# Fitting a helical minibinder to a bacterial nucleotidyltransferase domain

The surface covered by this binder combines helices, strands and loops. It offers an exposed tryptophan beside a proline and a leucine, a cluster of acidic side chains, and a patch of serine, valine and methionine. It belongs to a bacterial nucleotidyltransferase domain-containing protein.

Target sequence: MNRAEVVETLRQRLDGVLAVYLFGSVARGTAGPDSDVDLAVLVAGKAEPLALWDVAAGLAQQLGREVDLVDLRAASTVMQYQIITTGERLWALDAQAALYESFILSEKTALDTDRAGLLADIARTGRVYGEAARPPAAQPPHDHPDDHDDEHAPR

Starting 93-residue minibinder: SEREMVRDAVRLSKELDLESMRRHFRKYRADIDRFVEAADEAGVDIDDITQFIIAYREAAHFAGFGEPEAGPYFIAYAEYAKKIGEAIERAAQ

Every structure and binding effect described here is computed rather than measured. Each mutant is made from the current lead, the best design so far, and compared with it. Residues belong to the binder unless marked as the target's.

## Phenylalanine in place of Ile49

Is this mutant predicted to bind more strongly or more weakly than the starting design?

Result: More weakly. Ile49, on helix 3, only grazes target Leu50, and with phenylalanine the binder cannot be placed reliably. The ring may be too bulky here.

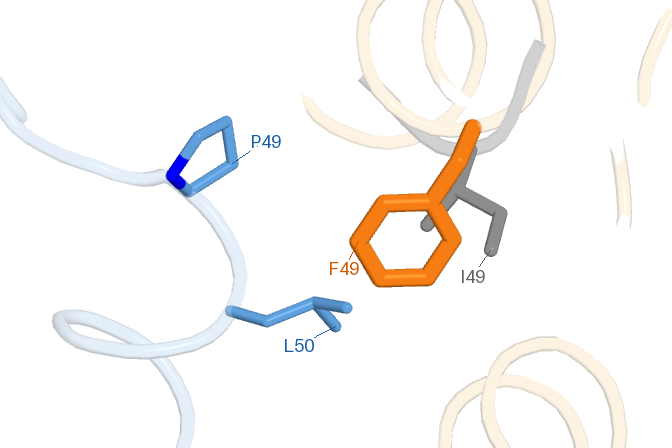
Phenylalanine in place of Ile49, overlaid on the earlier pose, with the old side chain gray, the new one orange, and target Pro49 and Leu50 blue. The close-ups each come from a single predicted structure, whose polar contacts are dashed; a bond that most other predictions lack is treated as absent in the text.

## Threonine in place of Glu58

Will this mutation let the binder engage the target more strongly?

Result: No, predicted binding is far weaker. Glu58, on helix 3, hydrogen-bonds to the backbone and side chain of target Ser76 and rests against target Met79. The mutant has no dependable pose, perhaps because threonine is too short to reach that loop.

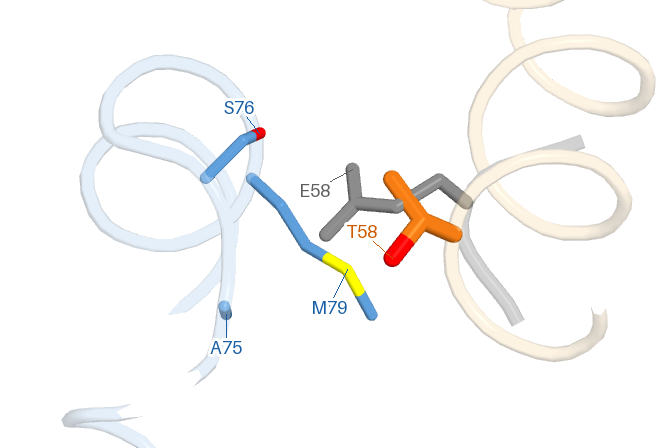
Threonine in place of Glu58, with target Ala75, Ser76 and Met79.

## Leucine in place of Gln51

Is this mutation a help, a hindrance or neither?

Result: A large hindrance to predicted binding. Gln51, on helix 3, makes no lasting contact with the target, yet leucine leaves the binder's placement uncertain. The contacts do not explain the loss.

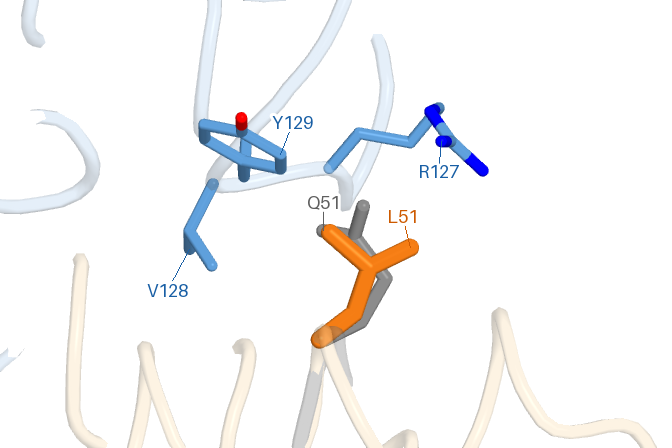
Leucine in place of Gln51, overlaid on the earlier pose, with target Arg127, Val128 and Tyr129.

## Tyrosine in place of Gln51

Is this mutant worth synthesizing for tighter binding?

Result: No, it is expected to bind worse. Again no reliable pose emerges. Since leucine and tyrosine both lose, the position may prefer a flexible polar side chain despite having no steady target partner.

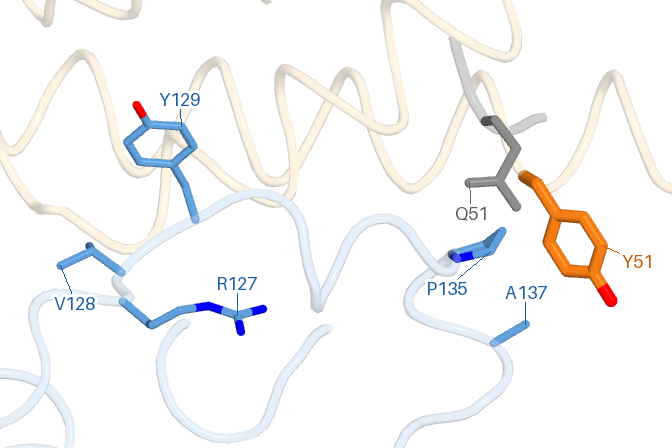
Tyrosine in place of Gln51, with target Arg127, Val128, Tyr129, Pro135 and Ala137.

## Glutamine in place of Thr50

Which better describes this mutant, a stronger binder or a weaker one?

Result: A far stronger one, by prediction, and it becomes the current lead. Both side chains lie against target Pro49 from helix 3, so the contacts alone do not explain the gain. Glutamine's longer, flexible arm may fit more comfortably than branched threonine.

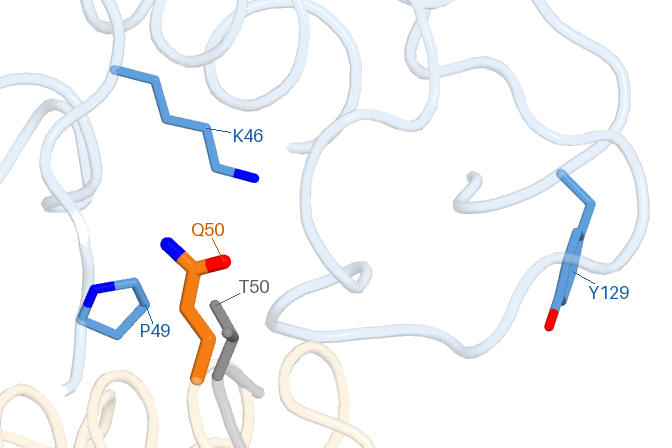
Glutamine in place of Thr50, with target Lys46, Pro49 and Tyr129.

## Asparagine in place of Ile46, valine in place of Pro72

Will this pair strengthen the binder's hold?

Result: No, computed binding is much weaker. Ile46, on helix 3, sits against target Pro49 and Leu50, whereas asparagine only brushes the leucine, and the binder shifts. Position 72, on helix 4, has no steady target contact either way. Lost hydrophobic packing is a plausible cause, but removing the proline could also matter.

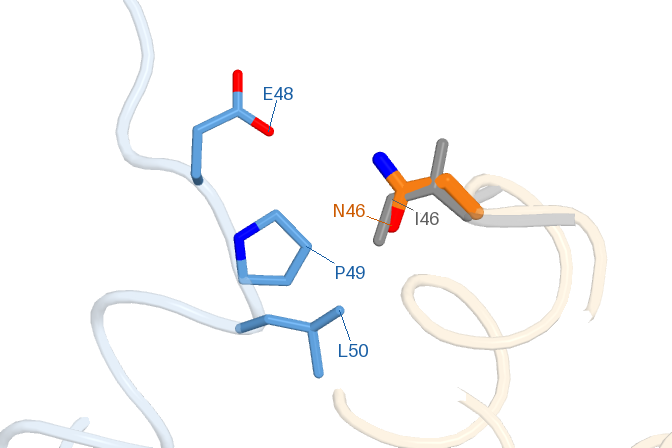
Asparagine in place of Ile46, with the old binder overlaid on the new pose beside target Glu48, Pro49 and Leu50.

## Tyrosine in place of Arg57

What is the verdict: help, hindrance or neither?

Result: A predicted hindrance. Arg57, on helix 3, leans on target Trp53 and forms a salt bridge with target Asp68. Tyrosine touches both, reaches target Leu69 and Val70, and hydrogen-bonds to that leucine's backbone. However, the salt bridge disappears, as does the one between binder Arg29 and target Asp36. In this lead, the added packing apparently does not repay the lost charge pairing.

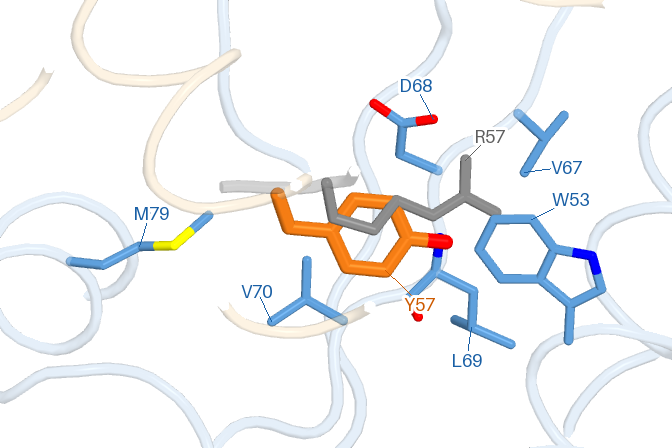
Tyrosine in place of Arg57, with target Trp53, Asp68, Leu69, Val70 and Met79.

## Glycine in place of Glu58

If tighter binding is the goal, is this mutant worth making?

Result: No, it is predicted to bind far worse, and its position on the target is unresolved. Glycine has no side chain to bond with target Ser76 and can also loosen a helix. Together with threonine, it suggests that glutamate's reach and hydrogen bonds matter.

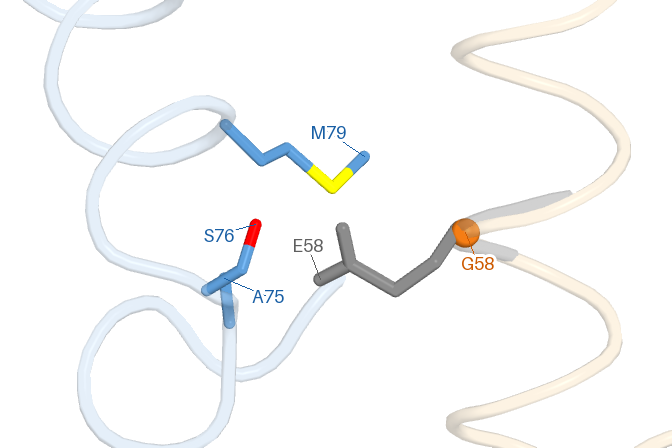
Glycine in place of Glu58, overlaid on the earlier pose, with target Ala75, Ser76 and Met79.

## Tyrosines in place of Arg57 and Phe65

Is this double mutant stronger or weaker than the current lead?

Result: Weaker, as modelled. Tyr57 again trades the salt bridge to target Asp68 for broader packing and a backbone hydrogen bond. Further along helix 3, Tyr65 keeps phenylalanine's contacts with target Arg28 and Gln82 and adds hydrogen bonds to target Arg28 and Thr86. These additions do not rescue the design.

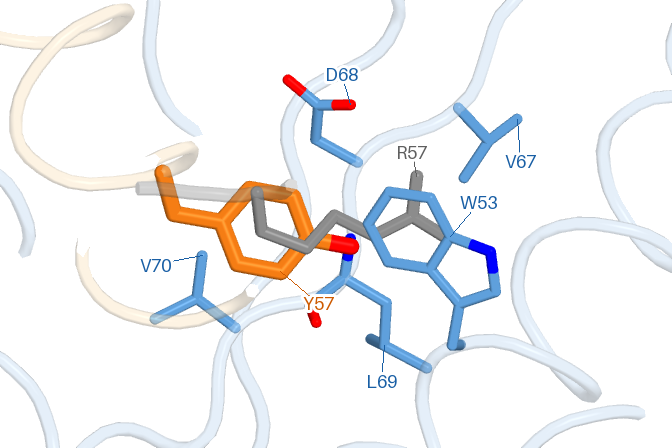
Tyrosine in place of Arg57, with target Trp53, Val67, Asp68, Leu69 and Val70.

## Phenylalanine in place of Gln50

Will a ring here engage the target more strongly?

Result: No, far less strongly in the prediction. Gln50 rests on target Pro49, while the mutant finds no convincing pose. Given that threonine also trails glutamine, this site seems to favor length combined with flexibility and polarity.

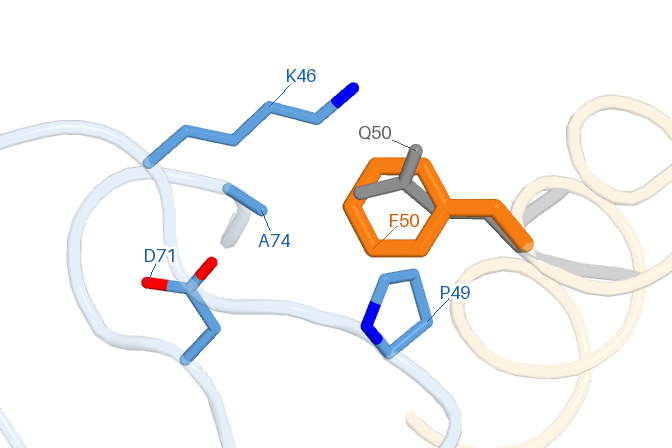
Phenylalanine in place of Gln50, overlaid on the earlier pose, with target Lys46, Pro49, Asp71 and Ala74.

## Phenylalanine in place of Ile53

Does this mutation help binding, hinder it or do neither?

Result: It greatly hinders predicted binding. Ile53, on helix 3, nestles against target Trp53, and with phenylalanine no trustworthy complex emerges. The larger, rigid ring probably crowds the tryptophan.

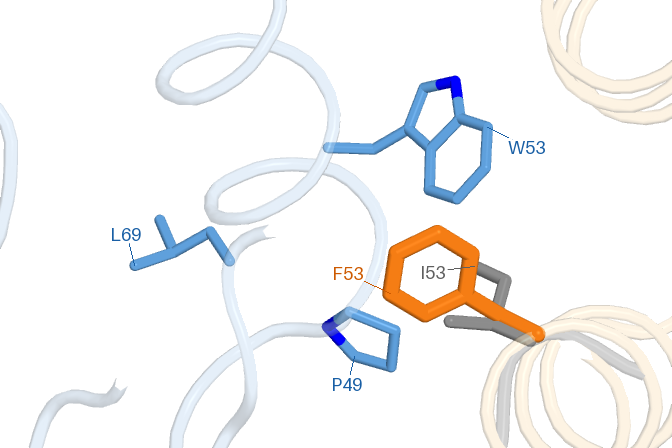
Phenylalanine in place of Ile53, overlaid on the earlier pose, with target Pro49, Trp53 and Leu69.

## Arginine in place of Asp40

Does this mutant merit synthesis as a tighter binder?

Result: Likely yes, as predicted binding improves, and Arg40 joins Gln50 in the current lead. On helix 2, arginine keeps aspartate's contact with target Leu50 and adds a salt bridge to target Asp54, so the charge reversal appears to suit this acidic neighbor. The binder also shifts: Ile49 settles against target Leu50, and binder Gln50 hydrogen-bonds to target Glu48 and the backbone of target Leu50.

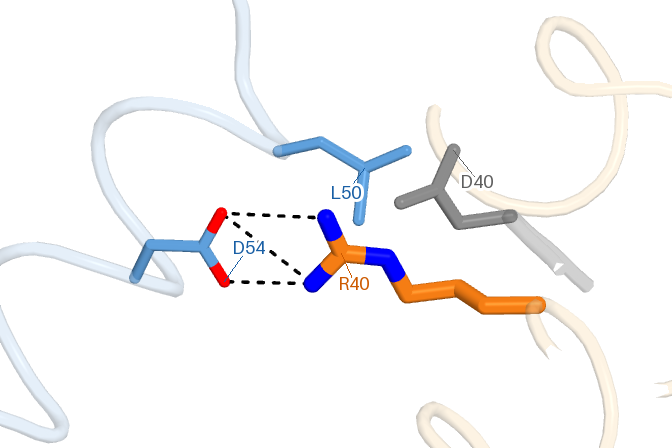
Arginine in place of Asp40, with target Leu50 and Asp54.

## Phenylalanine in place of Tyr56

Is this a stronger binder than the current lead, or a weaker one?

Result: Neither; predicted binding is about the same, and Tyr56 stays. Either ring on helix 3 meets target Trp53, although the pose moves. The hydroxyl seems to contribute little.

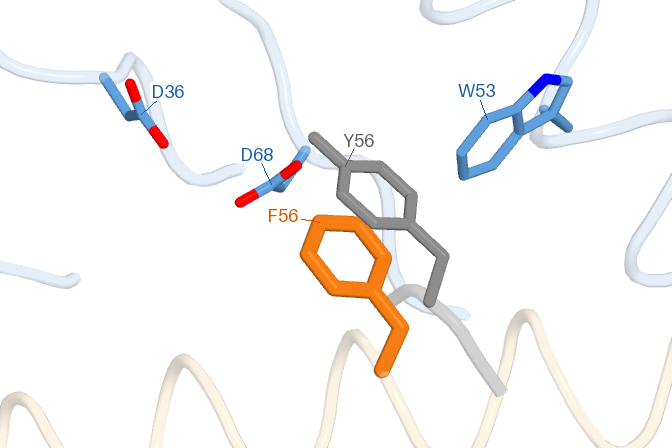
Phenylalanine in place of Tyr56, with target Asp36, Trp53 and Asp68.

## Phenylalanines in place of Val36 and Tyr73

Will these mutations tighten the interaction?

Result: No, modelled binding is far weaker. On helix 2, Val36 touches target Trp53, and phenylalanine also reaches target Leu50. On helix 4, Tyr73 skims target Ser76 and target residues 135 to 137, whereas phenylalanine rests on the serine.

The binder moves, bringing Phe65 against target Gly24, but Ile49 leaves target Leu50 and binder Gln50 loses its hydrogen bonds. Those losses may outweigh the new packing, though neither mutation can be blamed alone.

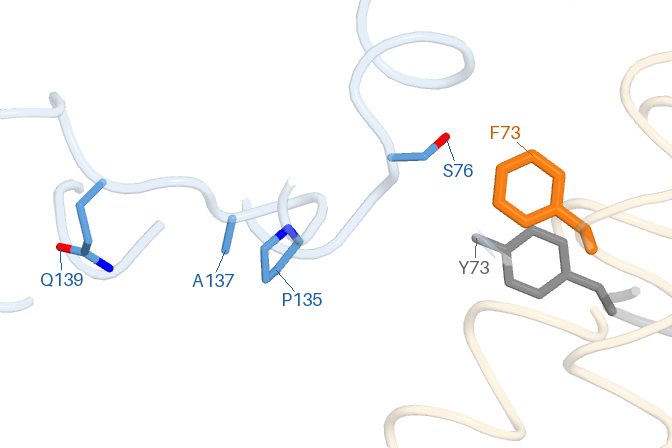
Phenylalanine in place of Tyr73, with target Ser76, Pro135, Ala137 and Gln139.

## Histidine in place of Asp33, leucine in place of Ile54

Is this pair a help, a hindrance or neither?

Result: A predicted help, and both enter the current lead. Asp33, on helix 2, sits near the similarly charged target Glu66, while histidine lies against target Trp53. Leu54, on helix 3, keeps isoleucine's contact with target Pro49 as the pose adjusts. Relief of repulsion and better packing may both contribute, but the two mutations are not tested separately.

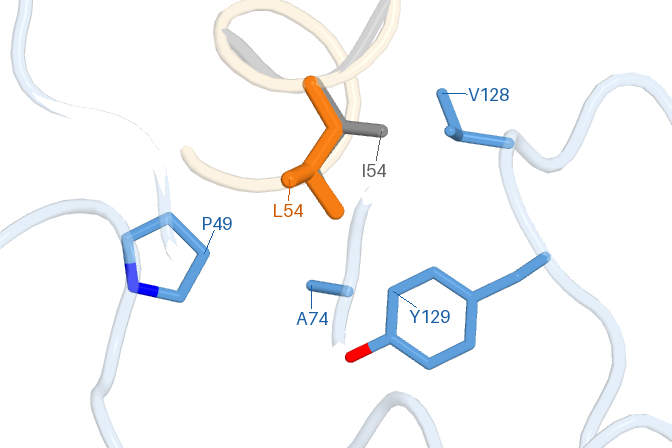
Leucine in place of Ile54, with the old binder overlaid on the new pose beside target Pro49, Ala74, Val128 and Tyr129.

## Tyrosine in place of Arg57, leucine in place of Phe62

Is this combination worth synthesizing for tighter binding?

Result: Likely yes; it is computed to bind better, and both mutations are kept. In the lead it replaces, Arg57 touches target Val70 and pairs with target Asp68. Tyrosine gives up the salt bridge but spreads across target Trp53, Asp68, Leu69 and Val70. Leu62, on helix 3, retains phenylalanine's contacts with target Val78 and Met79.

As the binder shifts, His61 trades its hydrogen bond with target Gln82 for one with target Asp68 and also meets target Asp38. The smaller leucine may permit a pose that suits Tyr57. However, positions 33, 40 and 54 have also changed since tyrosine last lost, so leucine cannot take sole credit.

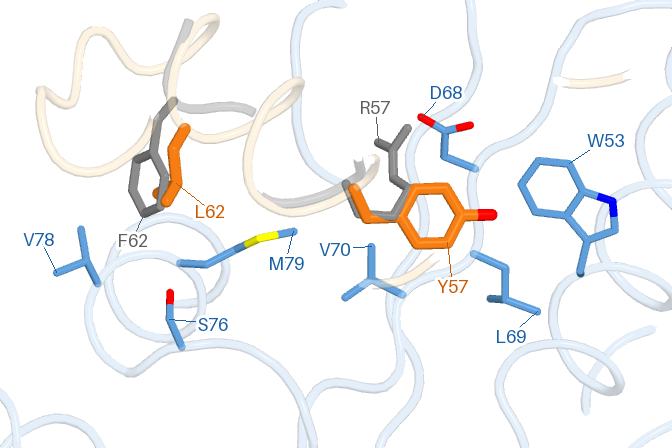
Tyrosine in place of Arg57 and leucine in place of Phe62, with target Trp53, Asp68, Leu69, Val70, Val78 and Met79.

## The resulting design

The best design overall carries His33, Arg40, Gln50, Leu54, Tyr57 and Leu62. Its predicted binding is far better than the start's, and its interface is modelled with confidence.

Final sequence: SEREMVRDAVRLSKELDLESMRRHFRKYRADIHRFVEAAREAGVDIDDIQQFILAYYEAAHLAGFGEPEAGPYFIAYAEYAKKIGEAIERAAQ

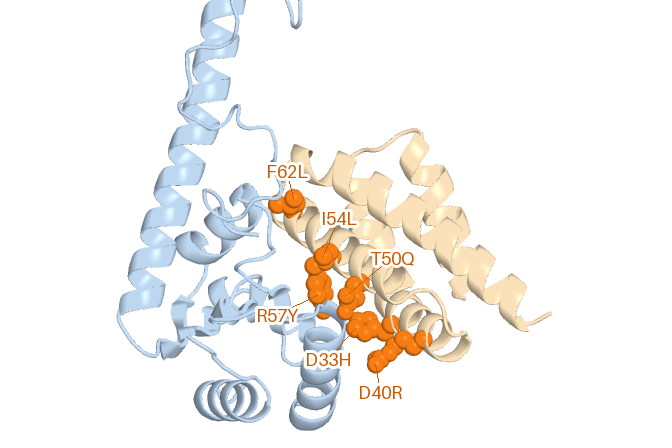
The whole final complex, with the target pale blue, the binder pale orange, and side chains that differ from the start as orange spheres.

## What this target wants from a binder

The predictions favor an interface carried by helix 3 and supported by helix 2. Around target Pro49, Leu50 and Trp53, they favor aliphatic side chains at binder positions 36, 46, 49, 53 and 54, with flexible, polar glutamine at 50. Position 56 accepts tyrosine or phenylalanine. Glutamate at 58 appears to anchor the binder at target Ser76, while a hydrophobic residue at 62 covers target Val78 and Met79.

Facing the target's acids, the favored design offers positive charges or hydrogen-bond donors through Arg29, Arg40 and His61, and carries histidine instead of aspartate at 33. Position 57 depends on context: arginine does better in the earlier lead, and tyrosine wins only alongside Leu62 in the later one.

The predictions argue against shortening Glu58, putting phenylalanine at 49, 50 or 53, and replacing Gln51 with leucine or tyrosine. They also disfavor Asn46 paired with Val72, and Phe36 paired with Phe73. Each added contact needs to be weighed against what the rest of the interface loses.